# Nanobody variants against a bacterial PIN domain nuclease

The target is the PIN domain nuclease of a bacterial toxin-antitoxin system.

Target sequence: MKLLLDTHALLWWLDGDERLPEPCRELIGGEGNIVLVSAASAWEITTKARLGKLPGAVAVAADFRKCLATQDFTPLAISLDHAVRAGNLPGPHRDPFDRMLIAQSQAEGVPLISNETLFDQYGIRRVW

Starting nanobody, numbered sequentially along the chain: QLQLVESGGGLVQPGGSLRLSCEASGFSISRRDMYWYRQAPGKQRELVAFIRSIFSIKYADSVKGRFTISRDNAKNTVYLQMNSLRPEDTAIYYCVTRKAGSRNAPYYWGKGTPVTVSS

A model of the two together, with the target as the first chain:
Amino acid sequence: MKLLLDTHALLWWLDGDERLPEPCRELIGGEGNIVLVSAASAWEITTKARLGKLPGAVAVAADFRKCLATQDFTPLAISLDHAVRAGNLPGPHRDPFDRMLIAQSQAEGVPLISNETLFDQYGIRRVW
Amino acid sequence: QLQLVESGGGLVQPGGSLRLSCEASGFSISRRDMYWYRQAPGKQRELVAFIRSIFSIKYADSVKGRFTISRDNAKNTVYLQMNSLRPEDTAIYYCVTRKAGSRNAPYYWGKGTPVTVSS
Repeated sequence: MKLLLDTHALLWWLDGDERLPEPCRELIGGEGNIVLVSAASAWEITTKARLGKLPGAVAVAADFRKCLATQDFTPLAISLDHAVRAGNLPGPHRDPFDRMLIAQSQAEGVPLISNETLFDQYGIRRVW
Repeated sequence: QLQLVESGGGLVQPGGSLRLSCEASGFSISRRDMYWYRQAPGKQRELVAFIRSIFSIKYADSVKGRFTISRDNAKNTVYLQMNSLRPEDTAIYYCVTRKAGSRNAPYYWGKGTPVTVSS
């Protein structure tokens, strides 16, 4: 199956952090699964690392492509359709990176691996 | 069928170096937890090194600074570079994995490759 990681799920996987639940680890590690990582996560990680707001991600930010390649993760580009969807999402959620991940989960028809229960309002399949 | 085949062991003098290889077949190593264990004669198996990603690598205290675990996904192979070898590093070295991402799945062990460090 195809699945999309939110930014924290990606970072917790790379670090081996136990905050990522066992069912999520099994999905991400599953042999037949295509694990998508959004360009939005690349943007969020590099931005927050530069601003000093995500110090544990500095090494990931330094070579994001290598991090994906060594895990056999598939980059997901941001399309015009994704951007229009993200901008038009209803409700009060304001984080543009989160809105993009929701929009891409909708557009690509893939479950989103995320602990953010507020995403449930958008009718996506959230897995945690 | 999962297979792990270790190679690169042998006889080496103290202070020498060896590079162990573990070639996997029947699965991809890219998202697996990969381990090196060793067992010296008359002793229990002990963890030597662990790798999940370049950011999640751990070593036994006895080998820190001397051993380096790495992987080459294109060759589906894990390596253990062993430098500054000591007689107490003499053991059978095993490559180990378990089902991708699962902490509850059974461990799969290779057959092992013997390493002897002596003059």

Every structure and binding outcome here is computed rather than measured.

## The CDR2 and CDR1 loops

Q: With R52F and S56N in CDR2, is the binder predicted to attach better?

A: Yes, better, and this variant becomes the reference, the design to beat. Binder R52 lay against target G16, near the like charge of R25. F52 instead rests on target W13 and makes a backbone hydrogen bond to Q71, while N56 gives up serine's bond to the target D15 backbone. Binder R31 also gains target W13, and framework R71 bonds to the target T70 backbone. Trading repulsion for aromatic packing plausibly helps, though the swaps are not separated.

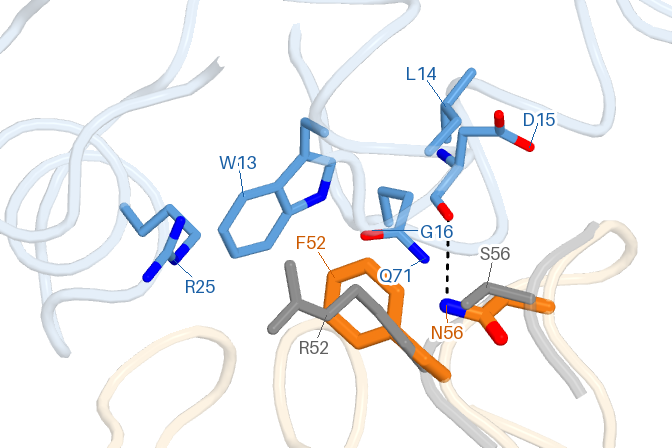
R52F and S56N are shown near target W13, D15, R25 and Q71, with old side chains gray, new ones orange and target residues blue. Only one of the repeated predictions is pictured each time, with dashes for its possible hydrogen bonds; only those that persist from model to model count as bonds in the text.

Q: Is R31L, in CDR1, expected to make a weaker binder?

A: Yes, far weaker, so the reference stands. Binder R31 hydrogen-bonds to the backbones of target I28, N33, Q71 and D72 while lying against W13, G29, V35 and F73. Leucine's side chain cannot donate such bonds, which may explain why no reliable binding arrangement emerges.

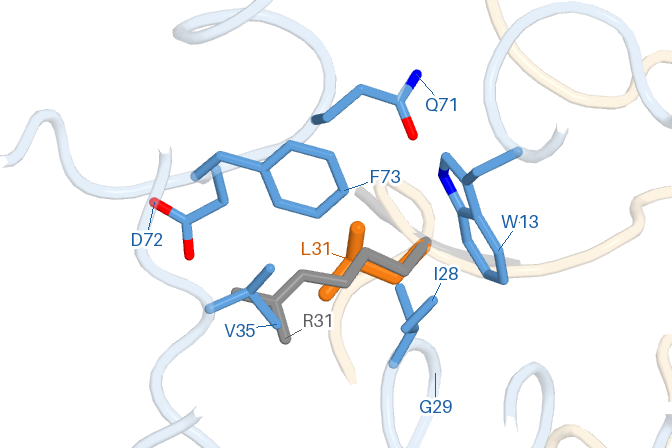
R31L appears among target W13, I28, Q71 and D72.

## CDR3 and the target's glutamates

Q: What is the predicted effect of D33E with G101T?

A: Positive, and both enter the reference. In CDR3, G101 only grazed target E22 and R25, whereas T101 meets the helix at E26. Binder I54 also gains target K66. CDR1 position 33 has no lasting contact either way, so threonine's added surface is the likelier, though unproven, cause.

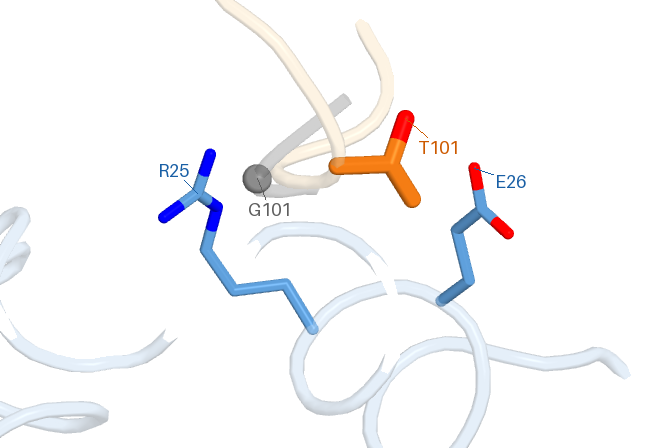
G101T is shown beside target R25 and E26.

Q: Is R103K modelled as affinity-enhancing, affinity-reducing or neutral?

A: Neutral, so R103 stays. Both residues form a salt bridge from CDR3 to target E18, and lysine also leans against it. Either positive side chain seems to serve.

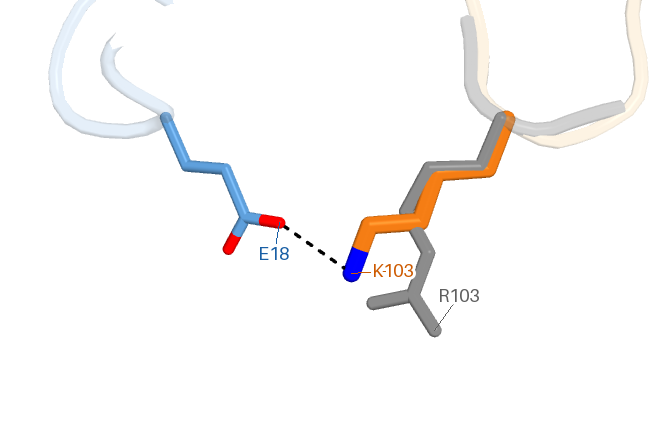
R103K is shown with target E18.

## Around target W13

Q: After R31V and F52M, should we expect the binder to attach better?

A: No, far less well, and neither is kept. The complex cannot be modelled with confidence. Valine lacks arginine's reach and hydrogen-bond donors, and methionine removes the ring that met target W13, so either could contribute.

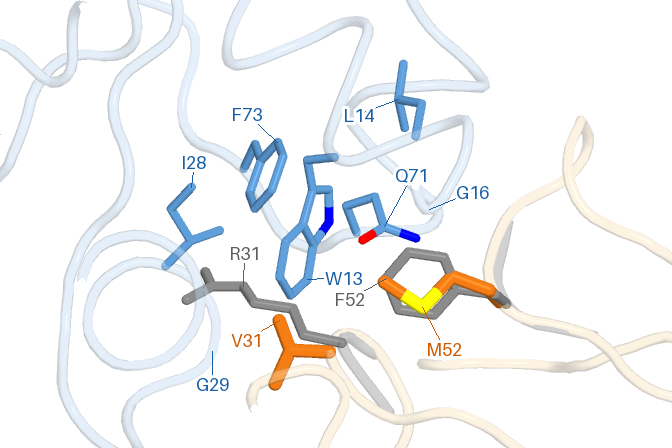
R31V and F52M appear near target W13, I28 and Q71.

Q: Do F52L and R103I weaken predicted binding?

A: Yes, greatly, and the reference holds. L52 retains the contacts with target W13 and Q71. I103 trades the salt bridge to target E18 for packing and a backbone hydrogen bond at E22. Binder R31 shifts from target G29 and V35 toward I28, and binder N56 loses a bond that it makes to the target D15 backbone in the current reference. The missing charge and ring may both matter, but these contacts hardly explain so large a drop.

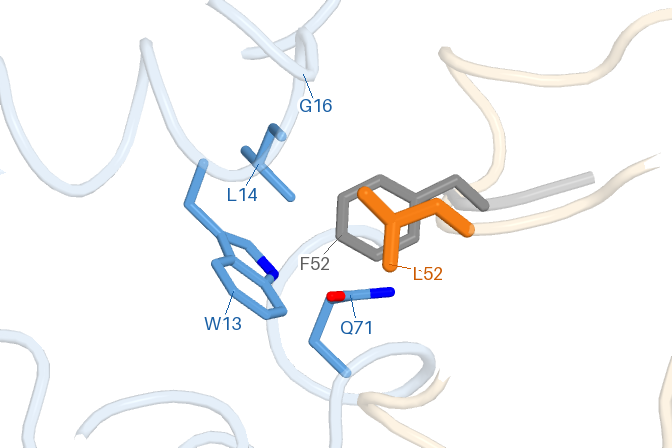
F52L is drawn with target W13, L14, G16 and Q71.

## CDR2 along target K66 to T70

Q: What does I54F do to predicted binding?

A: Little, so I54 stays. Isoleucine touches target K66, C67 and T70, while phenylalanine keeps only K66. Meanwhile binder R103 gains a bond to the target D17 backbone and a salt bridge with E22, perhaps offsetting the loss.

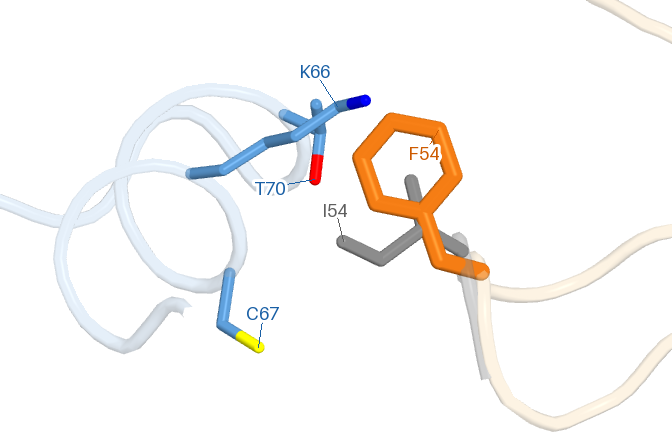
I54F appears beside target K66, C67 and T70.

Q: How would you classify S53N with I54P for predicted affinity?

A: Neutral, and neither is carried forward. N53 preserves the hydrogen bond to the target L14 backbone but loses the packing there. P54 touches only target T70, and binder N56 adds a bond to the target L14 backbone. Position 54 seems to tolerate quite different nonpolar shapes.

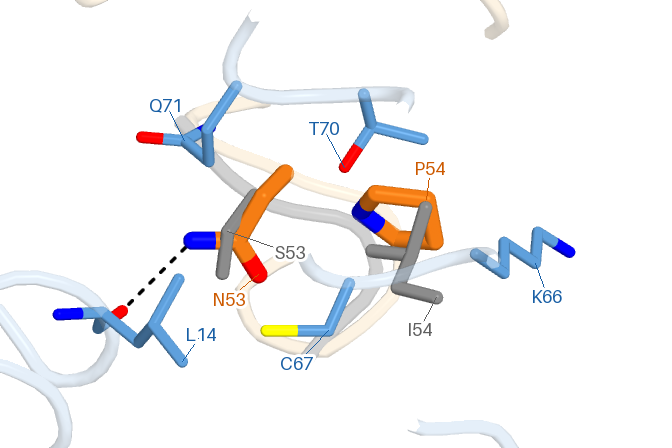
S53N and I54P are shown near target L14, K66, C67 and T70.

## CDR1 at target Q71 and D72

Q: Do F27S and S30R make the modelled binder attach better?

A: No, far less well, and both are dropped. Binder F27 only brushed target E31, while S30 sat against target Q71 and made a backbone hydrogen bond to it. The variant has no dependable placement. Arginine may crowd the site, or losing phenylalanine may unsettle CDR1.

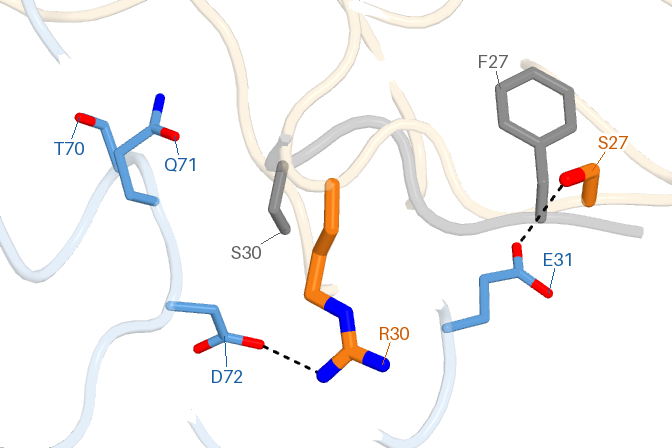
F27S and S30R appear with target E31, Q71 and D72.

Q: Does S30N alone make a weaker binder in the prediction?

A: Yes, weaker, so S30 remains. N30 rests on target D72 and gives up both interactions with Q71, while framework R71 loses its bond to target T70. The smaller serine probably lets the loop sit more snugly.

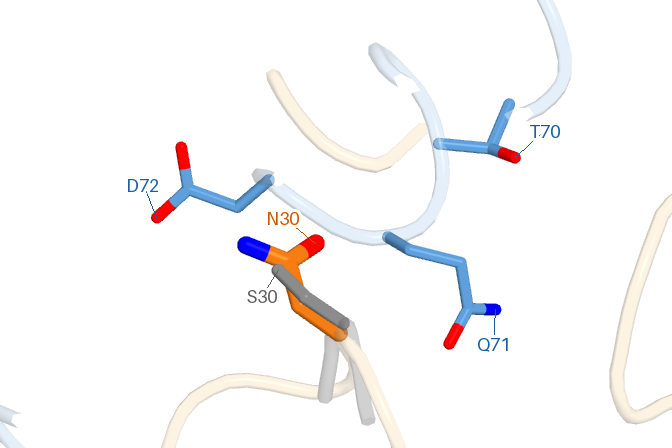
S30N is drawn beside target T70, Q71 and D72.

Q: What is the computed effect of R31H on binding?

A: Strongly negative, and R31 stays. Histidine still lies against target W13, G29 and F73, but of arginine's bonds to the target backbone only that to Q71 survives. Binder S28 and R71 also lose their bonds to target E31 and T70. A short ring apparently cannot span the site.

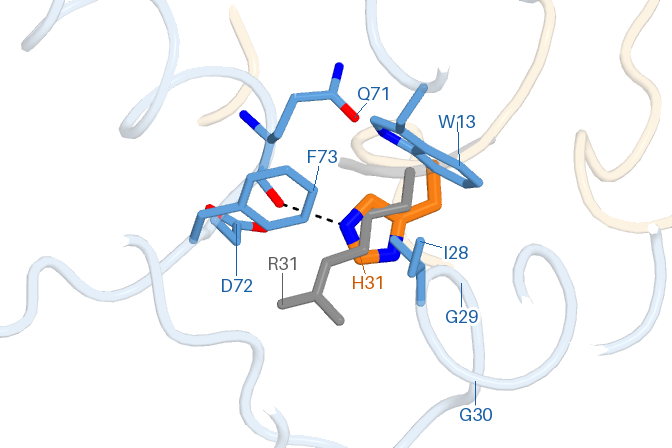
R31H is shown among target W13, G29, Q71 and F73.

## The shared surface under CDR1 and CDR2

Q: Would you class F52Y with F55Y as enhancing, reducing or neutral for predicted affinity?

A: Affinity-reducing, so neither is kept. Y52 bonds to the target W13 backbone and touches L14 and G16, but loses the W13 packing and the Q71 bond. Y55 retains target A59, V60 and C67 and adds a bond to the A59 backbone. The new hydrogen bonds may not repay the cost of stripping water from the hydroxyls and moving the ring at 52.

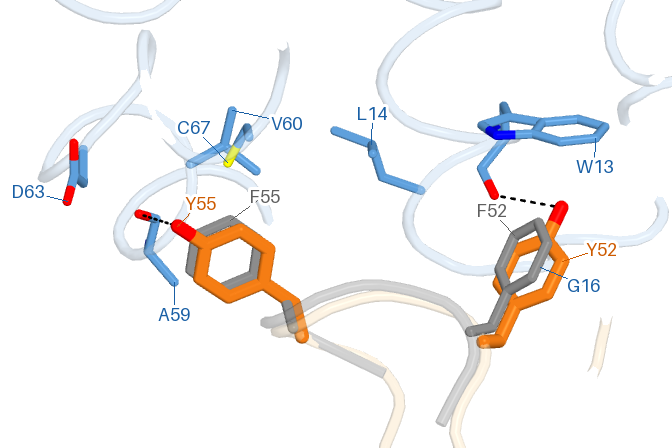
F52Y and F55Y appear near target W13, L14, A59 and V60.

Q: With R31K and F52L, is attachment predicted to improve?

A: No, it is far poorer, and the reference is unchanged. No trustworthy complex emerges. Lysine keeps the charge but lacks arginine's flat, branched array of donors, so charge alone may be insufficient. F52L also removes the ring beside target W13, which prevents a clean attribution.

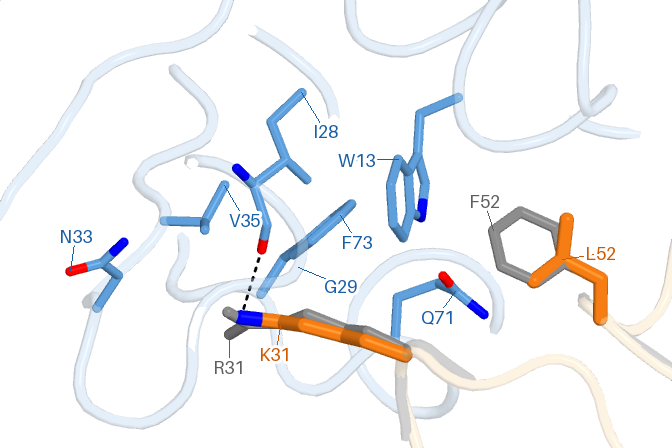
R31K and F52L are drawn with target W13, I28, N33 and Q71.

Q: Should F52R with S53G be expected to weaken the binder?

A: Yes, it comes out weaker and is set aside. Both new residues merely skim the target, losing F52's hold on target W13 and Q71 and S53's on target L14. Binder I54 moves from target K66 toward L14 and Q71, while binder F55 and N56 lose target C67 and D15, respectively. CDR2 seems to settle differently without its supports.

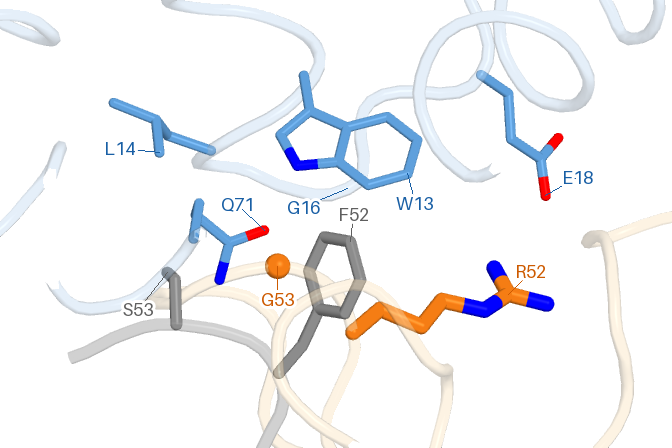
F52R and S53G are shown by target W13, L14, G16 and Q71.

Q: Briefly, what is the predicted effect of S30T with R31L?

A: Strongly negative, and neither is adopted. The binder finds no convincing position. Because R31L alone did comparable damage earlier, losing arginine's bonds to the target backbone is probably explanation enough. Threonine's own effect beside target Q71 remains unknown.

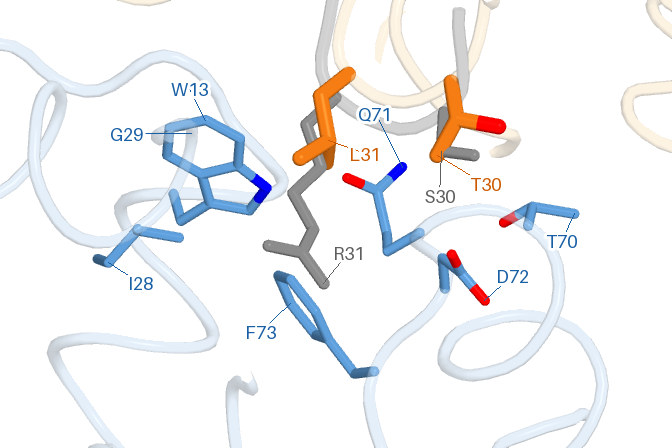
S30T and R31L appear among target W13, I28, Q71 and D72.

Q: Where does F55I fall in computed affinity: enhancing, reducing or neutral?

A: Affinity-enhancing, and it becomes the reference. In CDR2, F55 lay against target A59, V60 and C67. I55 keeps target V60 and exchanges the others for L14 and D15. A compact, branched hydrophobe may fit better between these helical stretches.

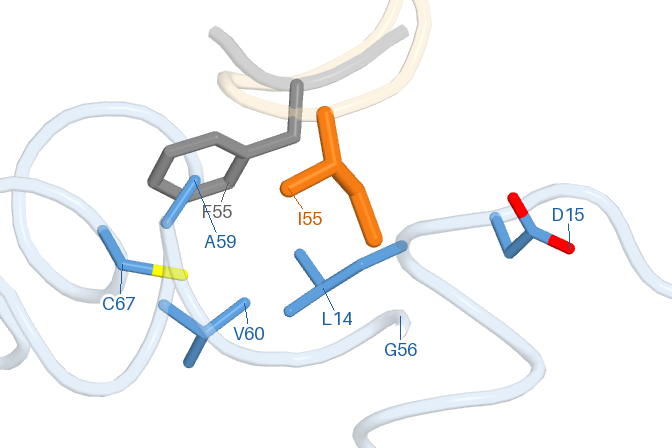
F55I is shown with target L14, D15, A59, V60 and C67.

Q: Does R31M give a weaker modelled binder?

A: Yes, much weaker, so arginine is retained. Methionine nestles against target W13, G29, Q71 and F73 but makes none of arginine's hydrogen bonds. Binder S30 and T101 gain target D72 and G29, while binder S28, F52 and R71 lose target E31, L14 and T70, respectively. Packing apparently cannot replace the polar network.

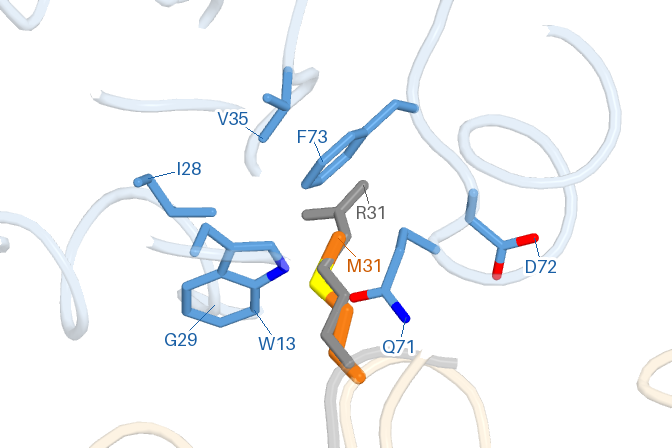
R31M is drawn among target W13, G29, Q71 and F73.

## The whole interface

The best design carries D33E, R52F, F55I, S56N and G101T. It is predicted to bind far better than the start, with a confidently modelled interface.

Final sequence: QLQLVESGGGLVQPGGSLRLSCEASGFSISRREMYWYRQAPGKQRELVAFIFSIINIKYADSVKGRFTISRDNAKNTVYLQMNSLRPEDTAIYYCVTRKATSRNAPYYWGKGTPVTVSS

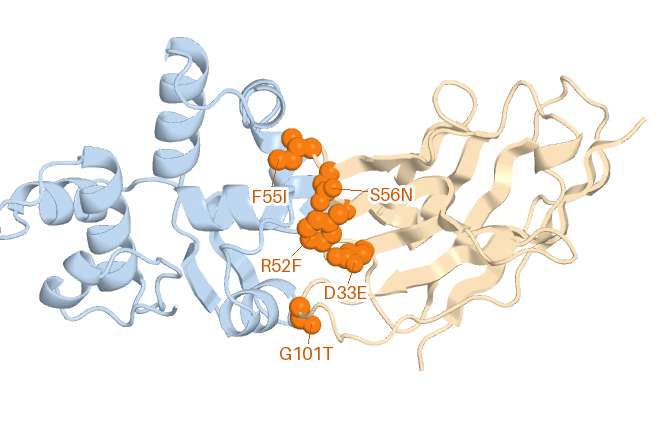
The final complex shows the target in pale blue and the binder in pale orange, with side chains that differ from the start as orange spheres.

Above all, the predictions favor arginine at binder position 31, bonding to the backbones of target I28, N33, Q71 and D72. Every variant that replaces it fares far worse. Next door, position 30 prefers small serine to asparagine.

In CDR2, they favor phenylalanine at 52 against target W13 and L14, a hydrogen-bond donor at 53 for the target L14 backbone, and isoleucine at 55 against target L14, D15 and V60. Position 54 is more permissive. In CDR3, they favor threonine at 101 against target E26 and a positive charge at 103 for target E18. Apart from the equivalence of lysine and arginine at 103, the preferences at 52, 53, 101 and 103 rest on paired swaps and are less certain.

The predictions argue against replacing R31, enlarging position 30, putting a positive charge at 52, or using tyrosine at both 52 and 55.